The target is a restriction endonuclease.

Target sequence: MRQFSTDHLTETQFEKYCVDLLKAMGFVNVRWRKGTGLSSSPSDQGRDIECEFVRTEIDNAVYVERWFVECKHYKQGVPPTKIAGALAWAEAESPDVLLLVASNFFSNPAKEHLEKYKANNRPRFRIKTWELPDLEAASKGKPLLLSNMVWRKSSTS

Starting minibinder sequence: SEEIREELKNFGESAKHNMKRIKEQFKASGSPNSDEKLKEVLRKYEKVMKKVYLRRIKELEKEQ

Folding the sequences together gives this model.
């Protein structure tokens, strides 16, 4: 039985995995800042990936969403301080969606922080979070370049 | 141009994936007029995807 885990990936490999996953999910214009060589500057912290999704709604509306994606490769709960840069970039550049991806999970304080942020600031962008279960579900059945690295047989117990 | 080729491939694969998803969503809805509405939504989707693709190609050409 294969287990889904990203713990053995480097931070860069995890970001690349997220790039490939977004493409497989139907996102377009997926631009990885590390992959361009332009993201080495500290001023680029807080958005690892920019991409677009052409959305259709139940009322037949069709529109383009601009997404910022921040990937946190973190074995423990991602704390509020690790997402502050992504919020700041989203405030500054006004995407339609900010997606925060934790390789495992966000801490309860981070989740509370996001809820208070939404209530107090009423941002124009939607905030979405993905955790390990979301990554596993989205990855199932997709022939991603790093699939052999993330779908691994457990040799213990 | 190689970068443009990759973008075309990605857009084609994404369009195919999403049009299948849209069709499945309409089939699951069970609406009596779903075929007509599906046709309209797919037409709109293709038009928007073309705009997004052409804009991206322009951006890549400027970076050259």
């Amino acid at each position: 039985m294969r287990q889904f885990s990203t713990d053995h990936l480097t931070e860069t490999q995890f970001e690349k995995y997220c790039v490939d996953l977004l493409k497989a999910m139907g996102f377009v214009n997926v631009r990885w800042r590390k992959g361009t060589g332009l993201s080495s500057s500290p001023s680029d912290q807080g958005r690892d990936i920019e991409c677009e999704f052409v959305r259709t709604e139940i009322d037949n509306a069709v529109y383009v969403e601009r997404w910022f994606v921040e990937c946190k490769h973190y074995k423990q709960g991602v704390p509020p301080t690790k997402i502050a840069g992504a919020l700041a970039w989203a405030e500054a550049e006004s995407p339609d969606v900010l997606l925060l991806v934790a390789s495992n999970f966000f801490s309860n304080p981070a989740k509370e922080h996001l809820e208070k942020y939404k209530a107090n600031n009423r941002p124009r962008f939607r905030i979405k979070t993905w955790e390990l279960p979301d990554l596993e579900a989205a990855s199932k059945g997709k022939p991603l370049l790093l699939s052999n690295m993330v779908w691994r047989k457990s040799s213990t117990s | 141009s190689e970068e443009i080729r990759e973008e075309l491939k990605n857009f084609g694969e994404s369009a195919k994936h999403n049009m299948k998803r849209i069709k499945e969503q309409f089939k699951a809805s069970g609406s009596p007029n779903s075929d007509e509405k599906l046709k309209e939504v797919l037409r709109k989707y293709e038009k928007v995807m073309k705009k997004v693709y052409l804009r991206r190609i322009k951006e890549l050409e400027k970076e050259q």

All structures and binding effects described here are predicted by computation, and none is measured in the laboratory.

The first design makes the change N10E in the binder's first helix, where Asn10 only grazes the target's Lys23, Phe27, Val28 and Asn29. It is inferior by the score, so the starting sequence remains the incumbent. Glu10 packs against target Lys23 and forms a salt bridge with it. The contacts do not explain the decline, though exposed ion pairs often repay little of the cost of shedding water.

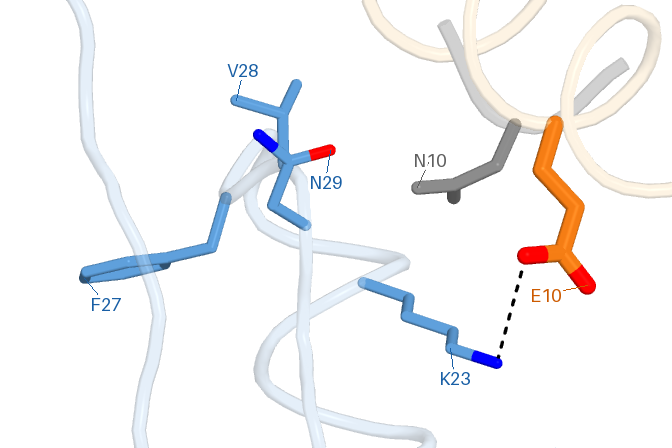
N10E beside target Lys23, Phe27, Val28 and Asn29, with the old side chain gray, the new one orange and target residues blue. The close-ups each come from a single predicted structure, whose polar contacts are dashed; the text goes by what most predictions agree on, which may be fewer bonds.

Y45H alters the second helix, where binder Tyr45 rests on Val54 in a target strand. The score is about level with the incumbent's, and Tyr45 stays. Histidine also packs on target Val54, suggesting that either flat ring can cover this hydrophobic side chain.

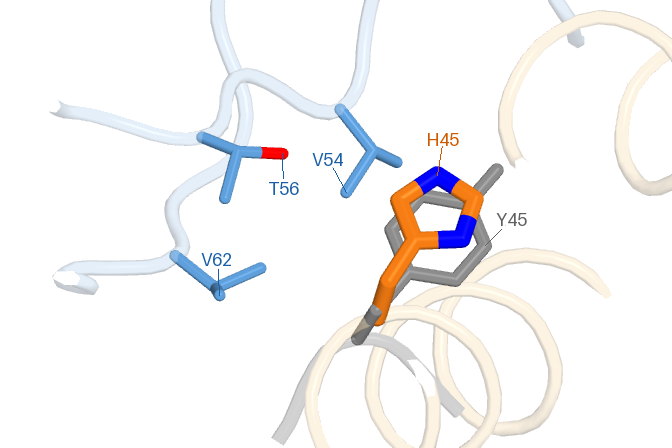
Y45H with target Val54, Thr56 and Val62.

V48A shortens binder Val48, which lies against target Val54 and Val62 from the second helix. By the score this design is far inferior, and it is set aside. No reliable binding pose emerges, probably because alanine's single methyl group cannot fill the space against the two valines.

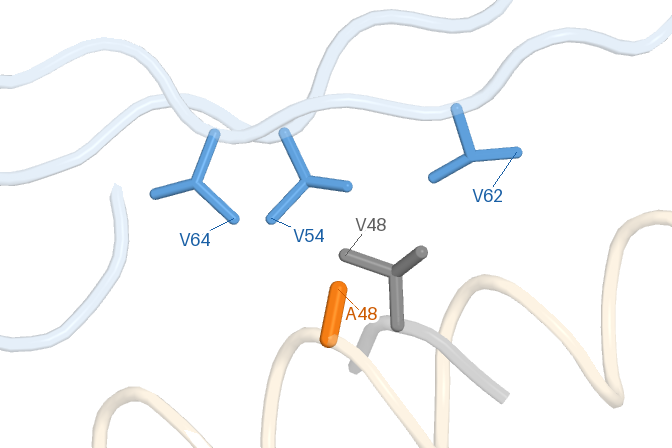
V48A with target Val54, Val62 and Val64.

E40R+V41E changes adjacent second-helix residues: Glu40 skims target Asn60, while Val41 packs on target Thr56 and Asn60. The pair proves far inferior by the score, and the model cannot place the binder with confidence. A carboxylate in valine's packed position is a plausible cause, but neither change is tested alone.

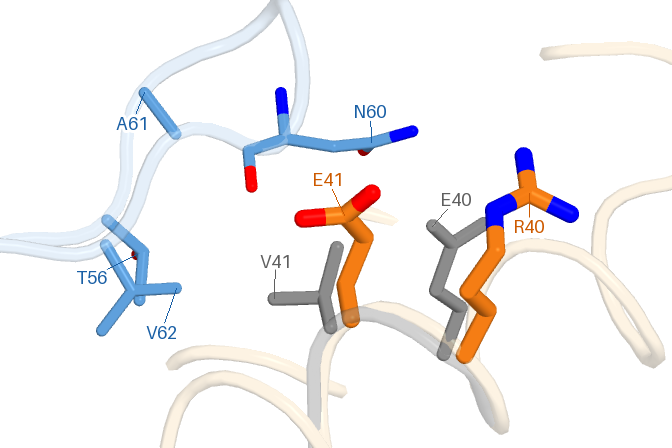
E40R+V41E superposed on the incumbent's pose, with target Thr56, Asn60, Ala61 and Val62.

N10A+Q25W replaces two peripheral residues of the first helix, Asn10 near target Lys23 and Gln25 at the edge of target Thr56. The result is far inferior by the score, with no dependable pose. Tryptophan may be too bulky here, or Asn10 may matter more than its faint contacts suggest.

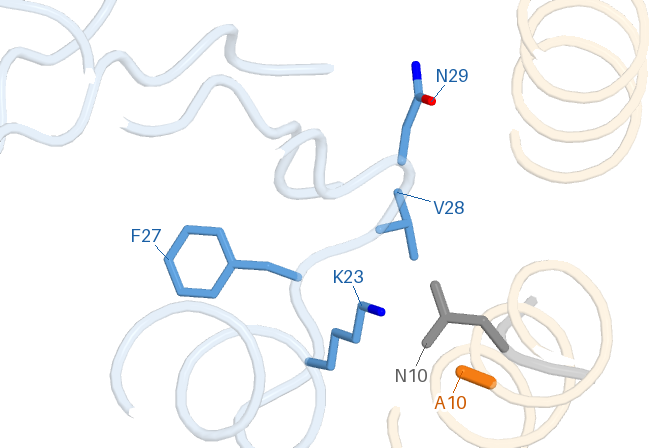
N10A with target Lys23, Phe27, Val28 and Asn29.

H17I+M49L changes one residue in each helix. Binder His17 packs on target Met25, and binder Met49 on target Val28 and Val54. This design is far superior by the score and becomes the incumbent. Ile17 sits against target Ala24 and Gly26, where a helix gives way to a loop, and Leu49 retains the contact with Val28. Nearby, binder Ser14 moves its hydrogen bond from the backbone of target Phe27 to that of Gly26, Tyr45 reaches target Thr56, and Arg56 gains a hydrogen bond to target Asn29. Branched hydrophobic side chains may seat the helices better on this surface, although the credit cannot be divided between the two changes.

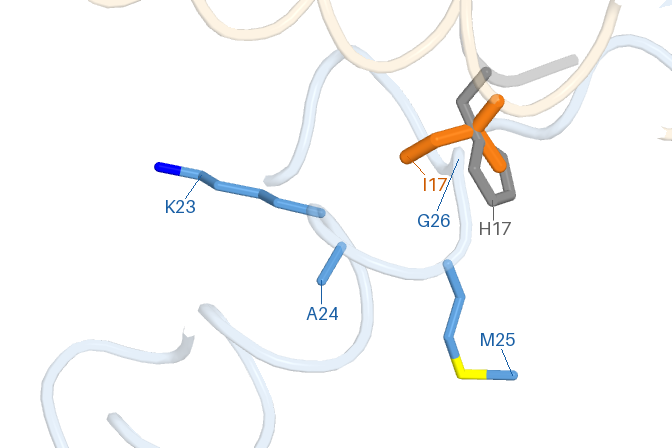
H17I with target Lys23, Ala24, Met25 and Gly26.

I17S+R55L replaces binder Ile17, which covers target Ala24 and Gly26, and second-helix Arg55, which only brushes target Glu52 in the incumbent. The score ranks it far inferior, and its pose is uncertain. Serine offers little hydrophobic surface and leucine removes a charge complementary to the glutamate, so either could contribute.

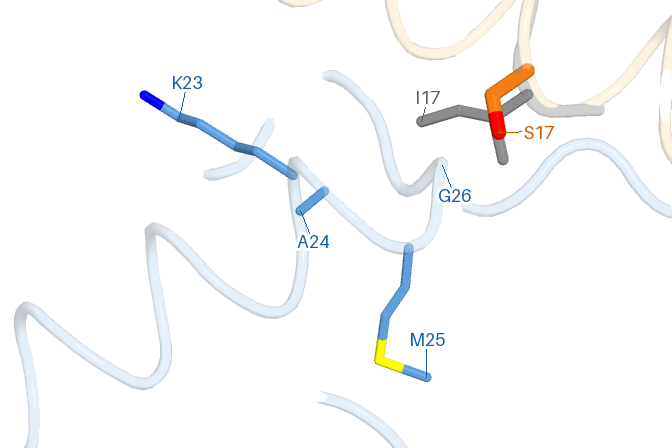
I17S superposed on the incumbent's pose, with target Lys23, Ala24, Met25 and Gly26.

N10S+R21H falls in the first helix, where Asn10 now packs on target Lys23 and Arg21 lightly touches target Phe53. It is far inferior by the score. Ser10 and His21 make only glancing contacts, and binder Ser14 and Asn18 both lose their hydrogen bonds to the backbone of target Gly26, with Ser14 turning to Lys23. The helix appears to shift on the loop, though which change moves it is unresolved.

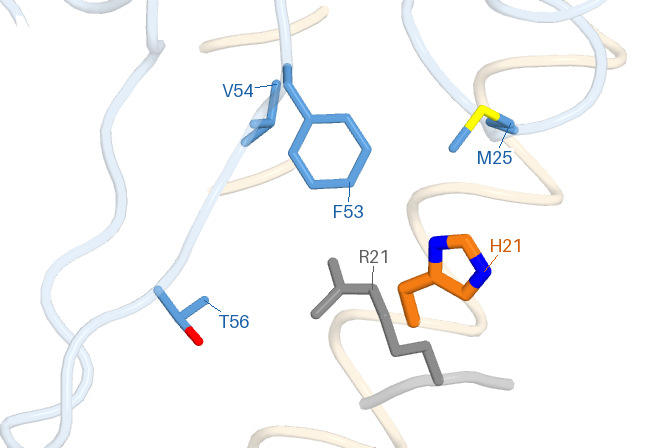
R21H with target Met25, Phe53, Val54 and Thr56.

L42V changes a second-helix leucine that has no consistent contact with the target. By the score, the design is far inferior to the incumbent. Val42 makes no lasting target contact either, but binder Ser14 and Asn18 again lose their bonds to target Gly26, and Ser14 bonds to other backbone groups. The effect is presumably indirect: valine is shorter and less favorable in helices, and may alter how the two helices fit together.

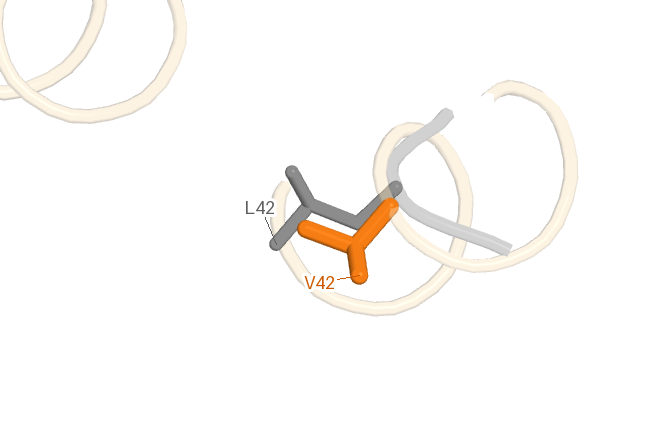
L42V, with no target residue near enough to be drawn.

In K37F+K44W, two second-helix lysines become aromatic. Lys37 grazes target Asn60, whereas Lys44 donates a hydrogen bond to that residue's backbone and lies along target Val62. The design is far inferior by the score and yields no trustworthy pose. Rigid rings may be poor substitutes for a flexible chain with a polar tip, but the two effects are not separated.

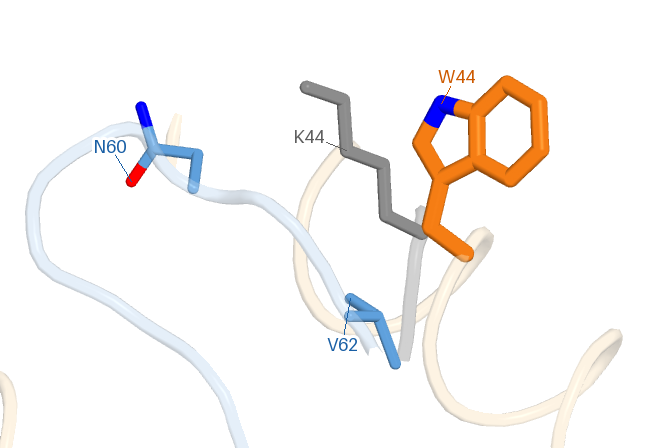
K44W with target Asn60 and Val62.

V52A trims binder Val52, which packs on target Val64 toward the end of the second helix. This one is inferior by the score, and valine is kept. The binder still docks, but Ala52 scarcely reaches target Glu52 and Val64, and binder Tyr45 loses target Thr56. The position seems to need enough nonpolar bulk to meet the strand.

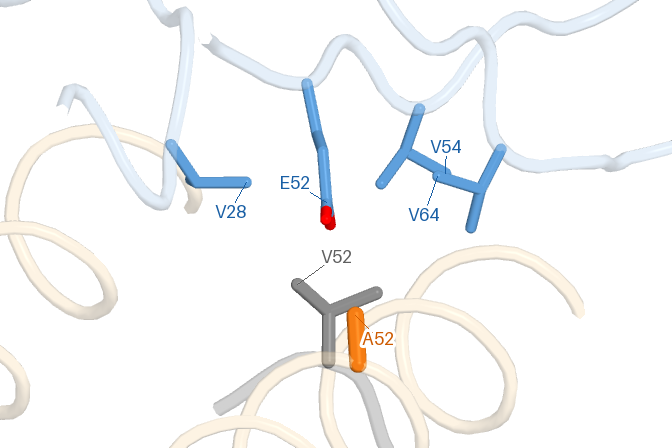
V52A with target Val28, Glu52, Val54 and Val64.

K44L+V52D replaces binder Lys44, which engages target Asn60 and Val62, along with binder Val52, the partner of target Val64. The score marks it far inferior, and no convincing pose is found. Leucine cannot make the lysine's hydrogen bond, while aspartate would put a negative charge beside target Val64 and Glu52. Either may be responsible.

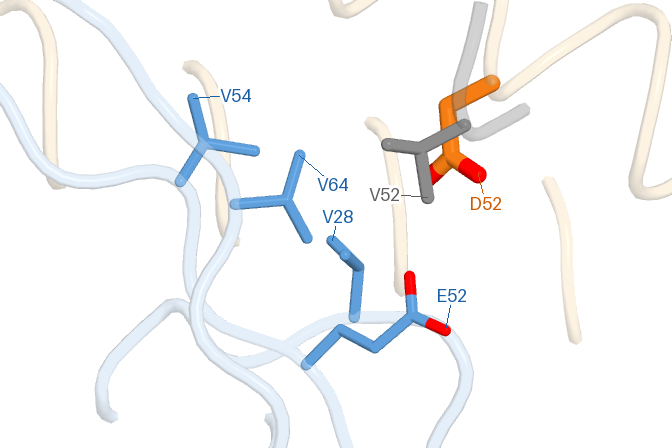
V52D superposed on the incumbent's pose, with target Val28, Glu52, Val54 and Val64.

I17K+N18D introduces two charges into the first helix. Binder Ile17 covers target Ala24 and Gly26, and Asn18 bonds to the Gly26 backbone while packing on target Phe53. The design is far inferior by the score, with an unreliable pose. Lysine would bring charge to a packed site, and aspartate lacks asparagine's hydrogen-bond donor, so both are plausible liabilities.

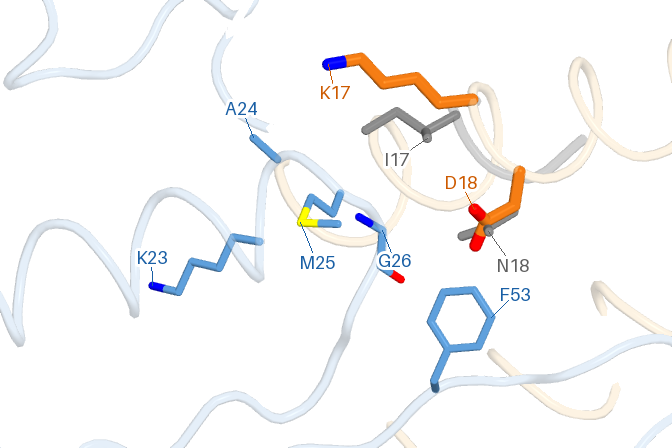
I17K+N18D superposed on the incumbent's pose, with target Lys23, Ala24, Met25, Gly26 and Phe53.

K44L+R56I removes binder Lys44, which contacts target Asn60 and Val62, and second-helix Arg56, which bonds to target Asn29 and packs on Asn29 and Arg31. This pair is far inferior by the score and leaves the binder's placement in doubt. Both replacements are shorter and cannot form side-chain hydrogen bonds, which may account for the result jointly or singly.

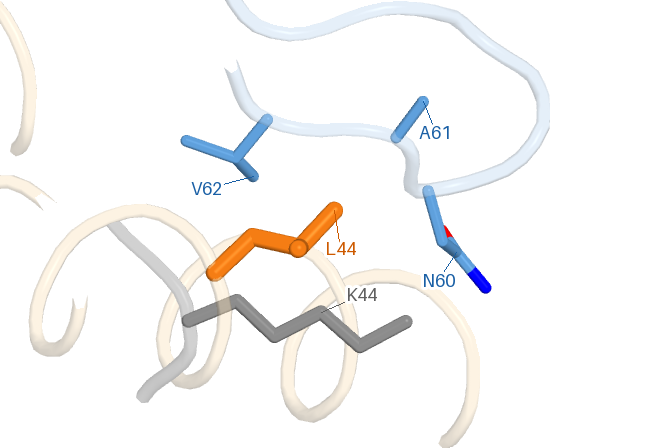
K44L superposed on the incumbent's pose, with target Asn60, Ala61 and Val62.

S14A removes the hydroxyl of first-helix Ser14, which packs on target Gly26 and bonds to its backbone. The design is superior by the score and takes over as the incumbent, carrying H17I+M49L with it. Ala14 keeps the packing without the hydrogen bond. Alanine favors helices and has no hydroxyl to desolvate, which probably outweighs a bond whose partner varies between designs.

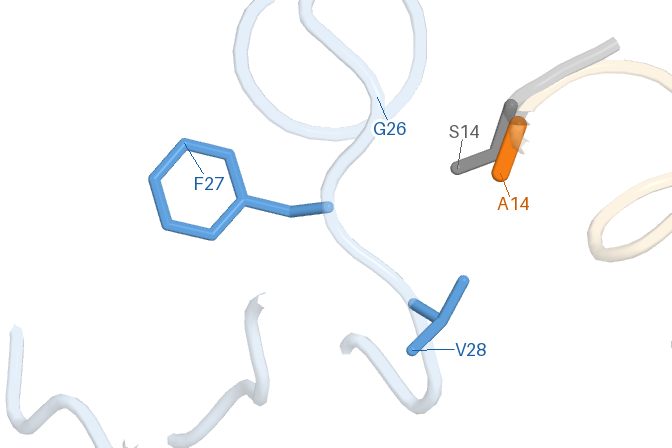
S14A with target Gly26, Phe27 and Val28.

Q25M lengthens the nonpolar reach of binder Gln25, a first-helix residue in slight contact with target Thr56. By the score it is roughly equivalent, and the incumbent stands. The methionine packs on target Ile58, but this peripheral contact seems to add little to predicted binding.

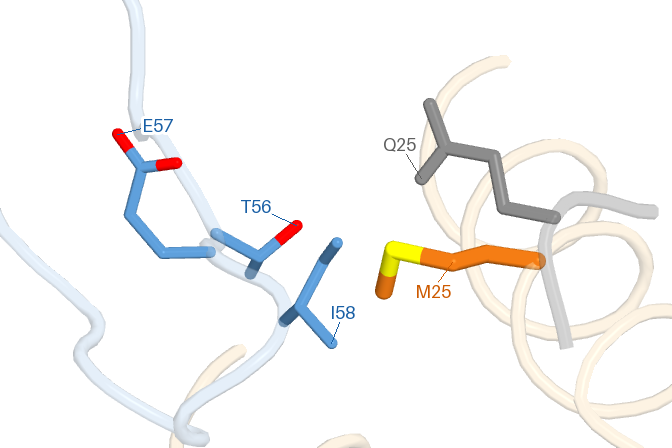
Q25M with target Thr56, Glu57 and Ile58.

R56Y replaces binder Arg56, which packs on target Asn29 and forms a hydrogen bond with it. The design is far inferior by the score, so arginine stays. Tyr56 lies against target Asn29 and Arg31 without making that bond, and binder Asn18 loses contact with target Phe53. Packing alone apparently does not replace arginine's long, flexible donor.

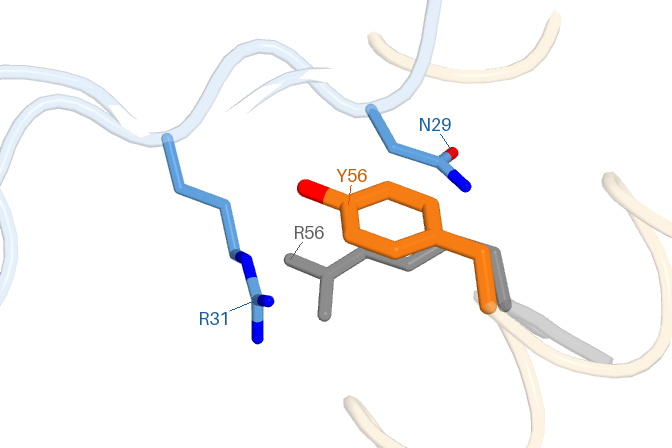
R56Y with target Asn29 and Arg31.

The best design overall carries S14A+H17I+M49L. It is far superior to the starting sequence by the score, and its interface is predicted with confidence.

Final sequence: SEEIREELKNFGEAAKINMKRIKEQFKASGSPNSDEKLKEVLRKYEKVLKKVYLRRIKELEKEQ

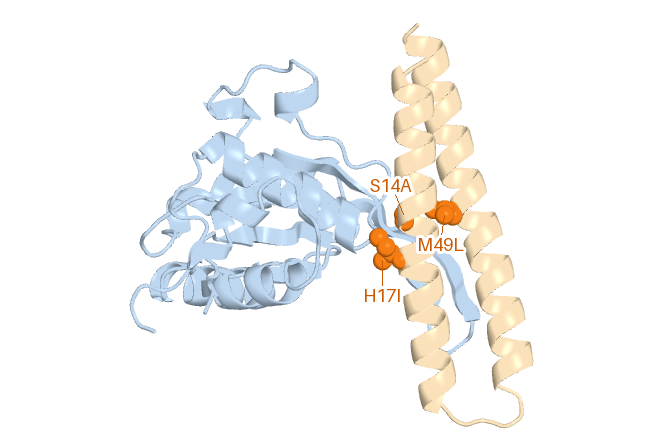
The final complex, with the target pale blue, the binder pale orange and side chains that differ from the start as orange spheres.

The predictions favor a binder that meets the target's Ala24 to Asn29 segment and neighboring strands with compact hydrophobic side chains. In the first helix, Ala14 and Ile17 fit against target Gly26, Phe11 covers target Val28, and Ile22 rests on target Thr56. In the second, Val41 meets target Thr56 and Asn60, a ring at position 45 covers target Val54, and Val48, Leu49 and Val52 pack on the target's Val28, Val54, Val62 and Val64. Binder Lys44 also lies along target Val62.

The favored polar contacts use donors: binder Asn18 and Arg21 bond to the backbone of target Gly26 and Met25, Arg56 bonds to target Asn29, and Arg55 pairs with target Glu52. The predictions argue against shrinking binder Val48, Val52 or the noncontacting Leu42, and against trading Arg56 for tyrosine. On the weaker evidence of paired changes, they also disfavor charges at packed positions and hydrophobic replacements for Lys44. Extra contacts at the rim, from binder positions 10 and 25, bring no predicted gain.